# Fitting a nanobody to the helices and strands of an ABM domain

This site on an ABM domain-containing protein poses a problem of mixed chemistry. Its helices present amides and carboxylates among a few aliphatic side chains, and the neighboring strands add aromatic and basic groups. A nanobody has to cover the nonpolar patches without stranding polar groups that would otherwise be solvated.

Target sequence: MISITAIIKSKQENIEQVRNMVHHLVTETRKEDACIRYDLHTAENVFIIWEEWKDQAGLDIHNNQSYLQDFITKSETLTASPIQVYKTIQSL

Starting nanobody: QVQLQESGGGLVQAGGSLRLSCAASGGNLGLYTMAWFRQAPGKAREFAAGIRSRDGSTDYEDSVKGRFTISRDNAKNTMYLQMNSLKPEDTAVYYCAAVFPFIGPHLSGDDIYDYWGKGTQVTVSS

Modelled complex:
Amino acid sequence: MISITAIIKSKQENIEQVRNMVHHLVTETRKEDACIRYDLHTAENVFIIWEEWKDQAGLDIHNNQSYLQDFITKSETLTASPIQVYKTIQSL
Amino acid sequence: QVQLQESGGGLVQAGGSLRLSCAASGGNLGLYTMAWFRQAPGKAREFAAGIRSRDGSTDYEDSVKGRFTISRDNAKNTMYLQMNSLKPEDTAVYYCAAVFPFIGPHLSGDDIYDYWGKGTQVTVSS
């Protein structure tokens, strides 16, 4: 099992557009067989996703999905900073 | 699944130059954070240079800074390492590595990277 946390910080003027794009991303990602968890949390212009994946093979399939690559490409000018992605281990 | 293949290694005299290539298949490298690592005989594999997916910002190990240049050609789906002013201590197997999507501020941990090439030998003679 692979645990990931992604942090997406929208430019203030783009919050609603980024919200809609992130909601679509979550909807499509949860359809993938390898996706165990894809939980979205928000604070103003910050969107945080906690992801859990069955294995690297499943994550590879996700990373090649056109809807994810479209999201990354379209979000490039909409975010205030580069999207941060962390591979994590449960500590407690 | 992304597959990475290095090329351009060889034997070169000290002070010389080489350009390494890392060709990718099975993915769009423009969306990946990528790096070059190297492993000298009897030593741990160490970071040499990295390039971030989105903004193309680069990091270099201090010992190669100013001599090595990492770059990427997204149209050819290929990453490069231009190595100038080569020294005998640059002798190593050089590996390209990739991870999707980009990650935090530090690129130097080899455990970050999910995809690895098989390596190409660089030998610098005195």
């Amino acid at each position: 099992m692979i645990s990931i946390t992604a942090i997406i910080k929208s430019k203030q003027e783009n919050i609603e557009q980024v919200r809609n794009m992130v909601h679509h991303l979550v909807t499509e990602t949860r359809k993938e067989d390898a996706c165990i968890r894809y939980d979205l949390h928000t604070a103003e212009n910050v969107f945080i996703i906690w992801e859990e994946w069955k294995d690297q093979a499943g994550l590879d399939i996700h990373n090649n999905q056109s809807y994810l690559q479209d999201f990354i490409t379209k979000s490039e000018t909409l975010t205030a900073s580069p999207i941060q992605v962390y591979k994590t281990i449960q500590s407690l | 699944q992304v597959q990475l293949q290095e090329s351009g290694g060889g034997l070169v005299q000290a002070g010389g130059s080489l350009r390494l290539s890392c060709a990718a298949s099975g993915g769009n490298l423009g969306l990946y954070t990528m790096a070059w690592f190297r492993q000298a005989p009897g030593k741990a594999r160490e970071f040499a240079a990295g390039i971030r997916s989105r903004d193309g910002s680069t990091d270099y190990e201090d010992s190669v800074k100013g001599r090595f240049t990492i770059s990427r050609d997204n149209a050819k789906n290929t990453m490069y390492l231009q190595m100038n002013s080569l020294k005998p201590e640059d002798t190593a197997v050089y590996y390209c590595a990739a991870v999707f999507p980009f990650i935090g501020p530090h690129l130097s941990g080899d455990d970050i990277y999910d995809y690895w090439g098989k390596g190409t030998q660089v030998t610098v003679s005195s």

All structures and outcomes here come from computation, not measurement. Residues are numbered sequentially along each chain, not by an antibody scheme. Each step modifies the parent sequence, meaning the best design so far, and is compared with it.

## 1. p.Leu31Phe

In CDR1, p.Leu31Phe is predicted to be advantageous. The starting nanobody has no reliably modelled binding mode, whereas Phe31 settles against target Gln69 and Ile72. A broad ring plausibly covers this helical surface better than leucine does. This variant becomes the parent sequence.

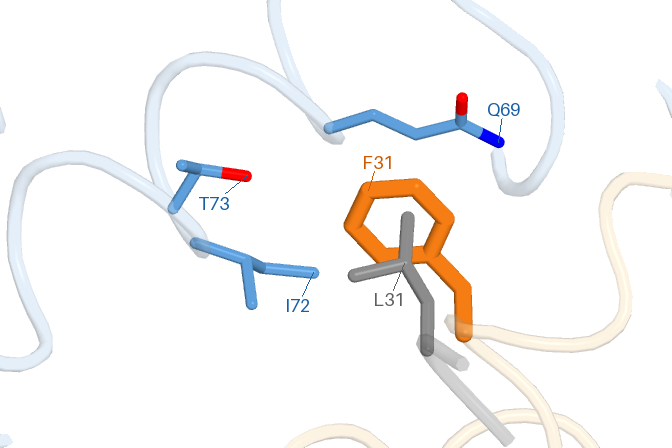
The p.Leu31Phe substitution beside Gln69, Ile72 and Thr73, with the old side chain gray, the new one orange and target residues blue. Here and below, any dashes link polar atoms that lie close in one sampled model; only those that persist from model to model count as bonds in the text.

## 2. p.Gly26Phe/p.Phe31Tyr/p.Tyr32Lys/p.Asp114Glu

These four substitutions are expected to hurt badly. In the parent sequence, the Gly26 backbone hydrogen-bonds to target Asn64, Phe31 covers Gln69 and Ile72, Tyr32 grazes Asn63 and Asn64, and CDR3's Asp114 touches Gln56 and pairs with Lys87. The variant has no dependable placement, and no single change can be blamed.

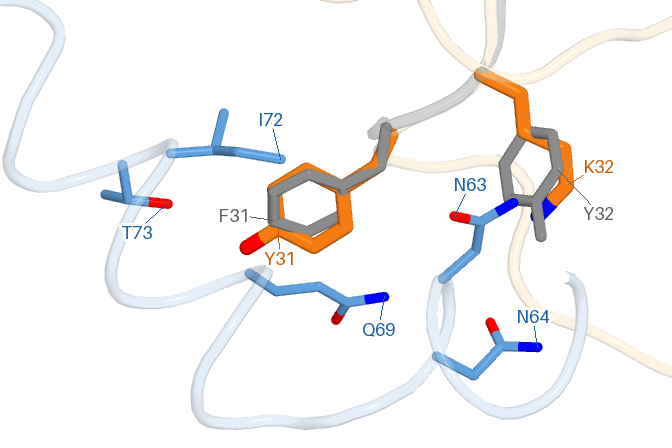
The p.Phe31Tyr and p.Tyr32Lys substitutions, laid onto the parent's pose near target Asn63, Asn64, Gln69 and Ile72.

## 3. p.Leu29Ile/p.Ile103Phe/p.Gly109Asp/p.Tyr115His

The predicted effect of this set is positive. In CDR3, Ile103 rested on target Pro82, while Phe103 brushes Val85 and Lys87. His115 keeps tyrosine's hydrogen bond to Asp60 but packs against Gln56 instead, and binder Val2 gains a backbone hydrogen bond to Asp60. Positions 29 and 109 make no lasting contact. The credit cannot be divided, and all four are carried forward.

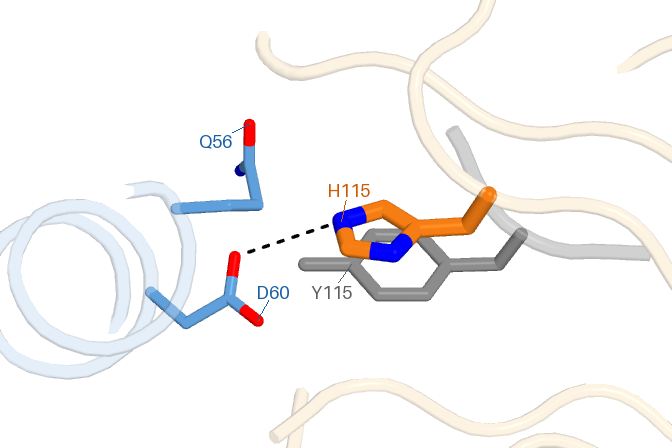
The p.Tyr115His substitution with target Gln56 and Asp60.

## 4. p.Phe31Leu/p.Phe103Ile/p.Asp109Gly/p.His115Tyr

Reverting these four positions is predicted to destabilize the complex severely. The ring against target Gln69 and Ile72 is removed, the CDR3 changes are undone, and the binding mode becomes uncertain again. What remains is the starting sequence plus Ile29, so that substitution seems insufficient alone.

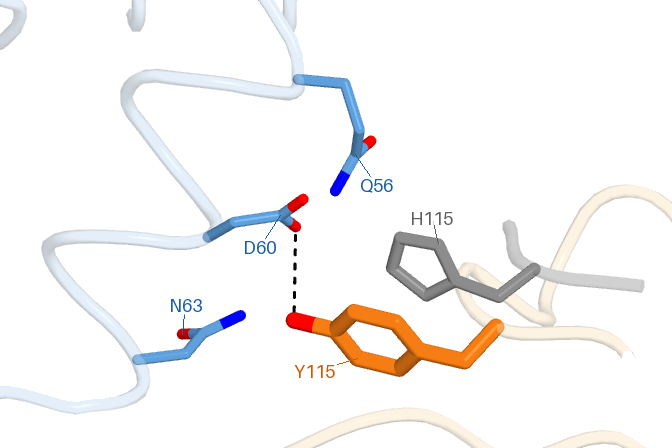
The p.His115Tyr substitution near target Gln56, Asp60 and Asn63.

## 5. p.Asp110Glu

This CDR3 substitution is predicted to be tolerated, ranking about level with the parent sequence. Neither acid makes steady contact with the target, so an extra methylene presumably matters little. Asp110 stays.

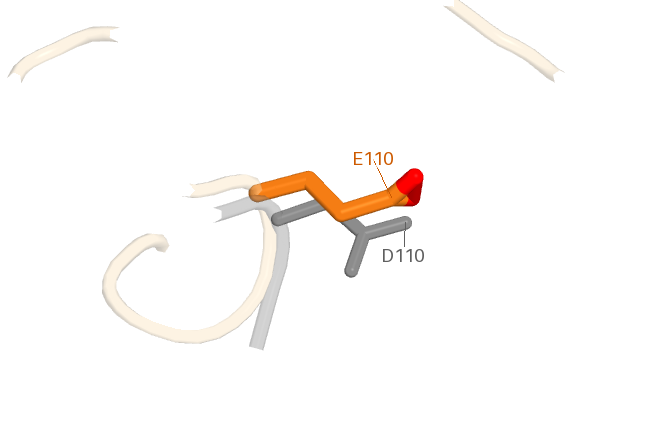
The p.Asp110Glu substitution, with no target residue close enough to draw.

## 6. p.Gly27Asn/p.Phe31Tyr/p.Phe100Tyr/p.Pro101Ser

This combination ranks far worse. Before, Gly27 skims target Asn64, Phe31 covers Gln69 and Ile72, Phe100 lies against Asn63, Leu68 and Ile72, and Pro101 meets Val85. Afterwards, no convincing complex emerges. Every change adds a polar group, which may be costly on these largely nonpolar contacts.

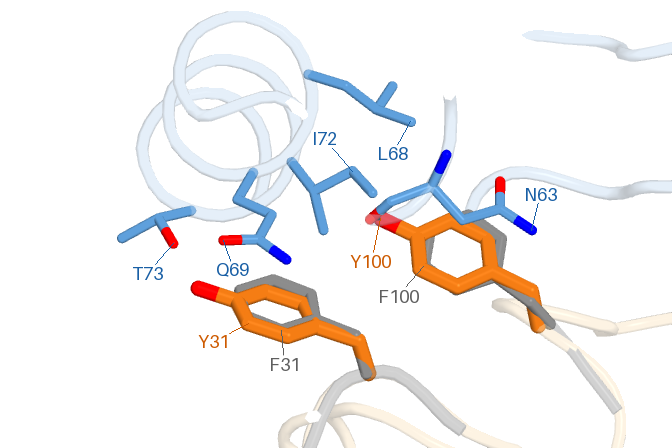
The p.Phe100Tyr and p.Phe31Tyr substitutions near target Asn63, Leu68, Gln69 and Ile72.

## 7. p.Ser53Gly/p.Pro101Met/p.His106Ser/p.His115Tyr

Together these are predicted to be neutral. Met101 contacts target Ile72 where proline contacted Val85, and Tyr115 hydrogen-bonds to both Gln56 and Asp60. Binder Val2 loses its bond to Asp60, Asp114 leaves Gln56, and positions 53 and 106 stay off the interface. Gains and losses may cancel, and the parent sequence is retained.

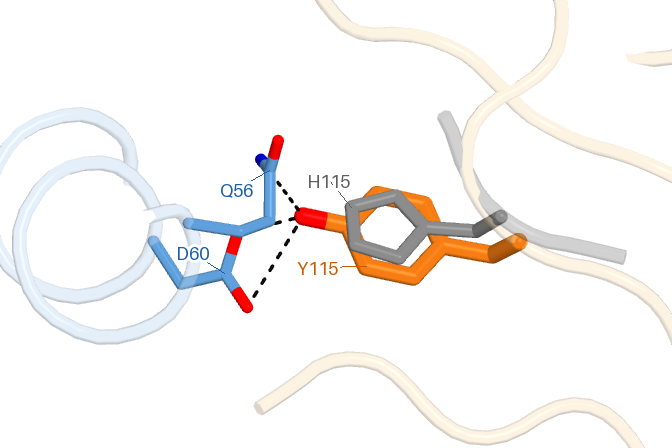
The p.His115Tyr substitution with target Gln56 and Asp60.

## 8. p.Phe100Ile

On its own, p.Phe100Ile is predicted to be highly damaging. The CDR3 ring spans target Asn63, Leu68 and Ile72, and with isoleucine the nanobody can no longer be placed reliably. Hydrophobicity is apparently not enough: a shorter, β-branched side chain probably cannot fill the same space.

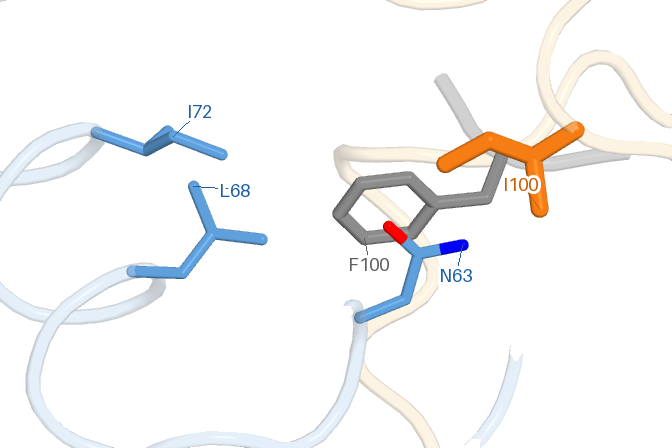
The p.Phe100Ile substitution beside target Asn63, Leu68 and Ile72.

## 9. p.Gly26Leu/p.Tyr32Leu

This CDR1 pair is expected to hurt. Gly26's backbone hydrogen bond to target Asn64 disappears, as does Tyr32's light touch on Asn63 and Asn64, and neither leucine finds a steady partner. Glycine may permit a backbone shape that leucine disfavors, though the two effects are not separated.

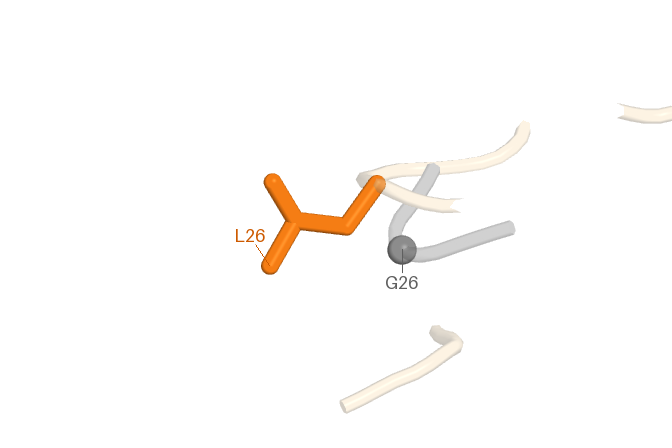
The p.Gly26Leu substitution, with no target residue close enough to draw.

## 10. p.Tyr32Lys

The predicted effect of p.Tyr32Lys alone is negative. Tyrosine grazes target Asn63 and Asn64, while lysine grazes only Asn64. So small a difference hardly explains the result; the ring may also support the loop's shape.

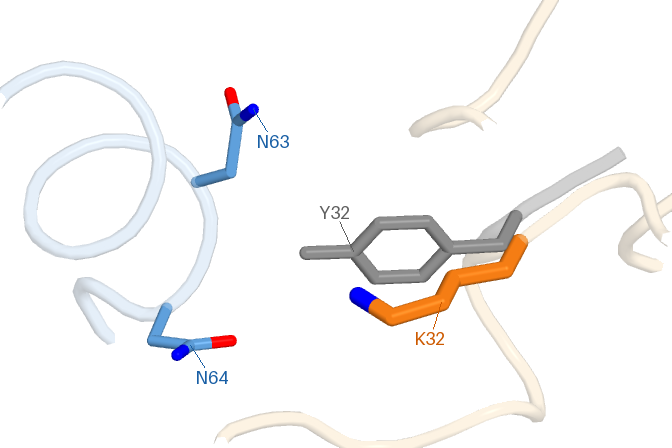
The p.Tyr32Lys substitution near target Asn63 and Asn64.

## 11. p.Gly26Leu/p.Phe31Val

This pair is predicted to destabilize the complex greatly. It alters both the glycine bonded to target Asn64 and the ring on Gln69 and Ile72, leaving no trustworthy binding mode. Leu26 still allowed a modelled complex in step 9, which casts suspicion on the small Val31 without isolating it.

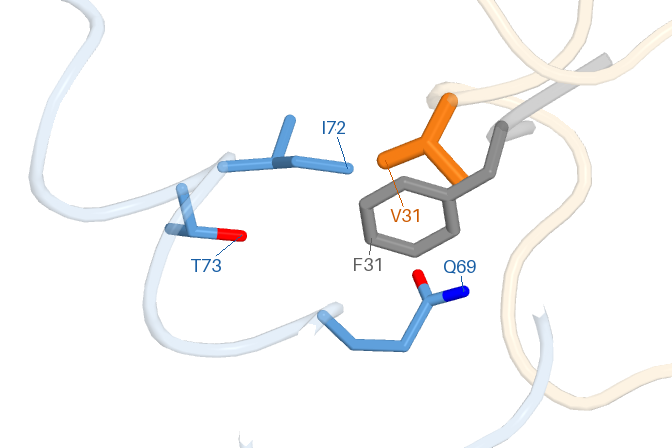
The p.Phe31Val substitution near target Gln69, Ile72 and Thr73.

## 12. p.Thr33Asn/p.Ser53Ala

These changes in CDR1 and CDR2 are expected to help. Neither position steadily touches the target, before or after. Elsewhere, binder Phe102 gains packing against target Lys87, and Phe103 forms a backbone-to-backbone hydrogen bond with Val85, while the Val2 bond to Asp60 and His115 packing on Gln56 lapse. The benefit is probably indirect, perhaps a reseating of CDR3 along the strand. Both join the parent sequence.

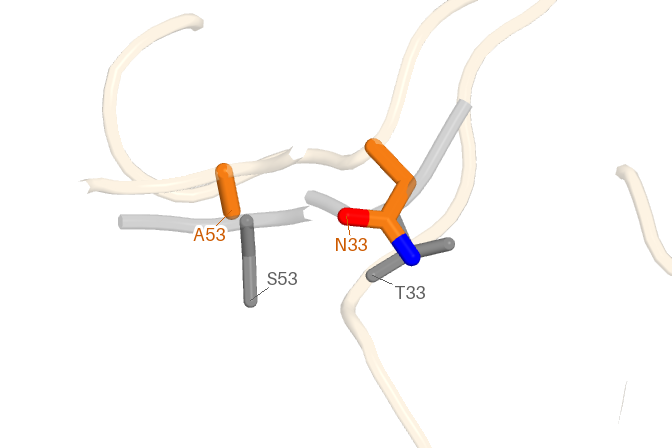
The p.Thr33Asn and p.Ser53Ala substitutions, with no target residue close enough to draw.

## 13. p.Phe31Ile

With p.Phe31Ile the design ranks worse. Isoleucine keeps target Gln69 but exchanges Ile72 for Asn63 and Asn64. Binder Phe100 also loses Ile72, and Gly26 loses its bond to Asn64. Renewed contacts from Val2 to Asp60 and His115 to Gln56 do not appear to repay the lost hydrophobic packing.

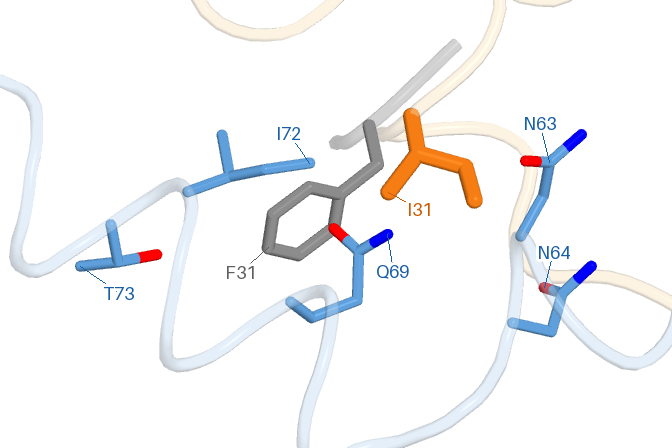
The p.Phe31Ile substitution among target Asn63, Asn64, Gln69 and Ile72.

## 14. p.Asp114Asn

This substitution is predicted to stabilize the complex. Asn114 stays against target Gln56 but trades the Lys87 salt bridge for a hydrogen bond to Asp60, while binder Asn28 loses a backbone bond to Asn64. An amide can donate to Asp60, whereas a carboxylate would repel it, and that likely outweighs the ion pair. Asn114 is carried forward.

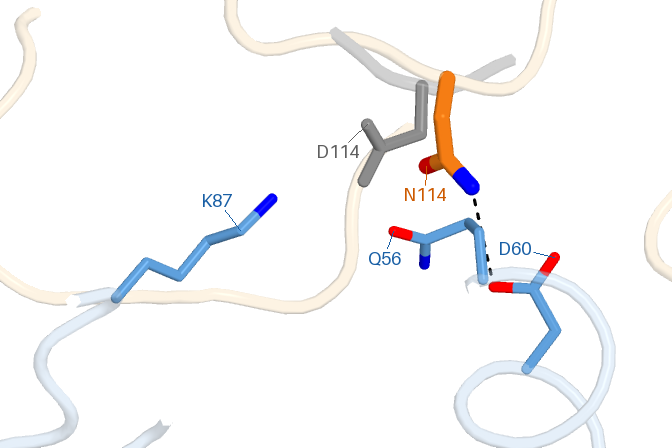
The p.Asp114Asn substitution with target Gln56, Asp60 and Lys87.

## 15. p.Phe31Tyr

Made alone, p.Phe31Tyr is predicted to be very damaging. The ring keeps target Gln69 but shifts from Ile72 to Asn64. Binder Gly26 loses its bond to Asn64, and Phe102 comes away from Lys87. The added hydroxyl seems not to fit where phenylalanine sits, which may also have contributed in steps 2 and 6.

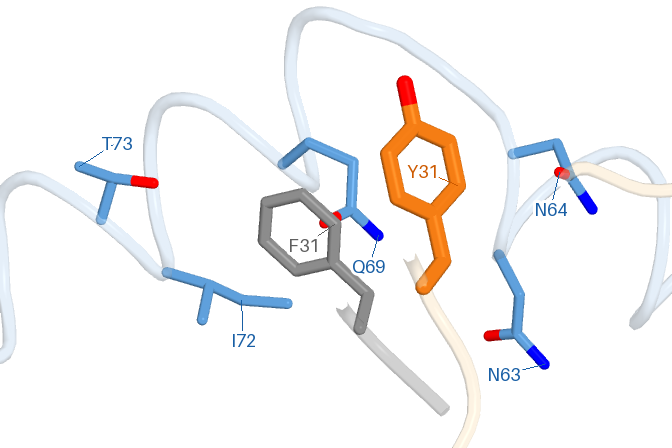
The p.Phe31Tyr substitution among target Asn64, Gln69 and Ile72.

## 16. p.Gly26Tyr/p.Phe31Tyr/p.Tyr32Val/p.Phe103Met

The predicted effect here is strongly negative. In the parent sequence, Gly26 and now Tyr32 hydrogen-bond to target Asn64, Phe31 covers Gln69 and Ile72, and Phe103 bonds to Val85 while lying against Tyr86. The variant yields no credible placement. Tyr31 could account for this by itself, so little is learned about the others.

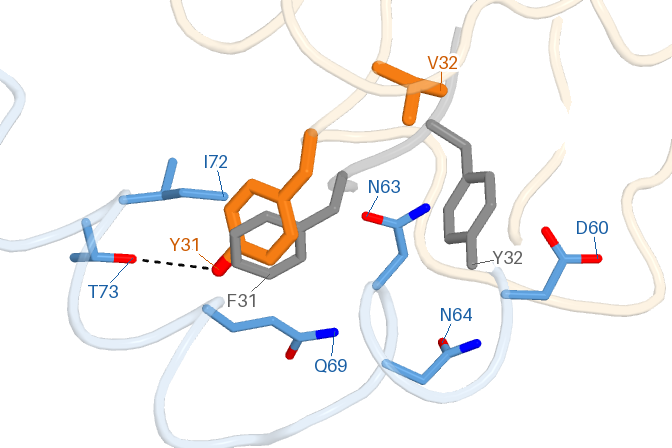
The p.Phe31Tyr and p.Tyr32Val substitutions near target Asn63, Asn64, Gln69 and Ile72.

## 17. p.Tyr32Ser

This substitution ranks much worse. Tyr32 hydrogen-bonds to target Asn64, but serine makes no stable contact, presumably because its hydroxyl falls short. The bonds from binder Phe103 to Val85 and Asn114 to Asp60 also vanish, although Val2 regains Asp60 and Asn28 regains Asn64. Tyrosine's bulk may help position the wider interface.

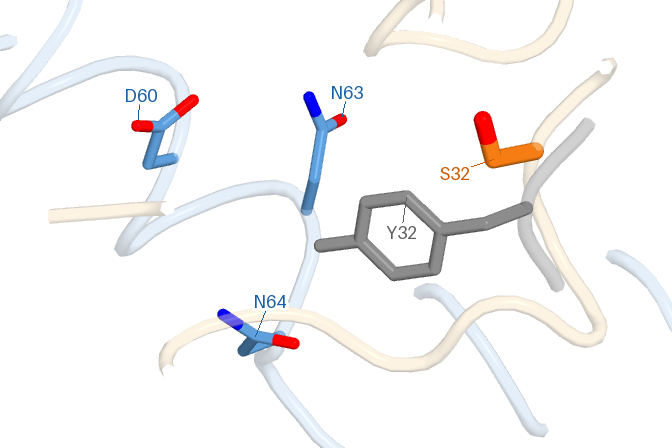
The p.Tyr32Ser substitution near target Asp60, Asn63 and Asn64.

## What the target asks of a binder

The best design is that of step 14, carrying p.Leu29Ile/p.Leu31Phe/p.Thr33Asn/p.Ser53Ala/p.Ile103Phe/p.Gly109Asp/p.Asp114Asn/p.Tyr115His. It ranks far better than the start, and its interface is predicted with confidence.

Final nanobody: QVQLQESGGGLVQAGGSLRLSCAASGGNIGFYNMAWFRQAPGKAREFAAGIRARDGSTDYEDSVKGRFTISRDNAKNTMYLQMNSLKPEDTAVYYCAAVFPFFGPHLSDDDIYNHWGKGTQVTVSS

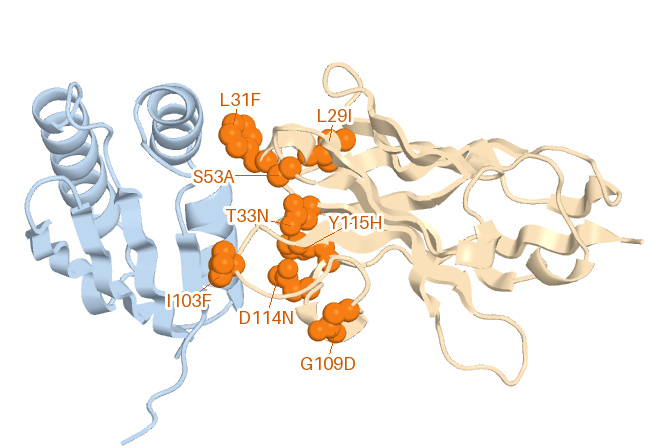
The whole final complex, with the target pale blue, the binder pale orange and side chains that differ from the start as orange spheres.

The predictions favor phenylalanine at binder positions 31 and 100, both packed against target Ile72. At the target's Asn64 they favor the long aromatic hydroxyl of Tyr32 and, less certainly, the backbone of Gly26, which was never changed alone. Near target Asp60, position 114 does better with a neutral hydrogen-bond donor than with aspartate.

Along the target's strand, binder Phe102 covers Val85 and Lys87, while Phe103 lies against Tyr86 and pairs its backbone with Val85. Binder Arg54 hydrogen-bonds to target Thr73 and forms a salt bridge with Glu76. These contacts suggest keeping two rings and a positive charge there, though no step tests them individually.

The predictions argue against branched aliphatic replacements at 31 or 100, a hydroxyl on the ring at 31, and giving up the ring at 32, and they caution against bulk at 26.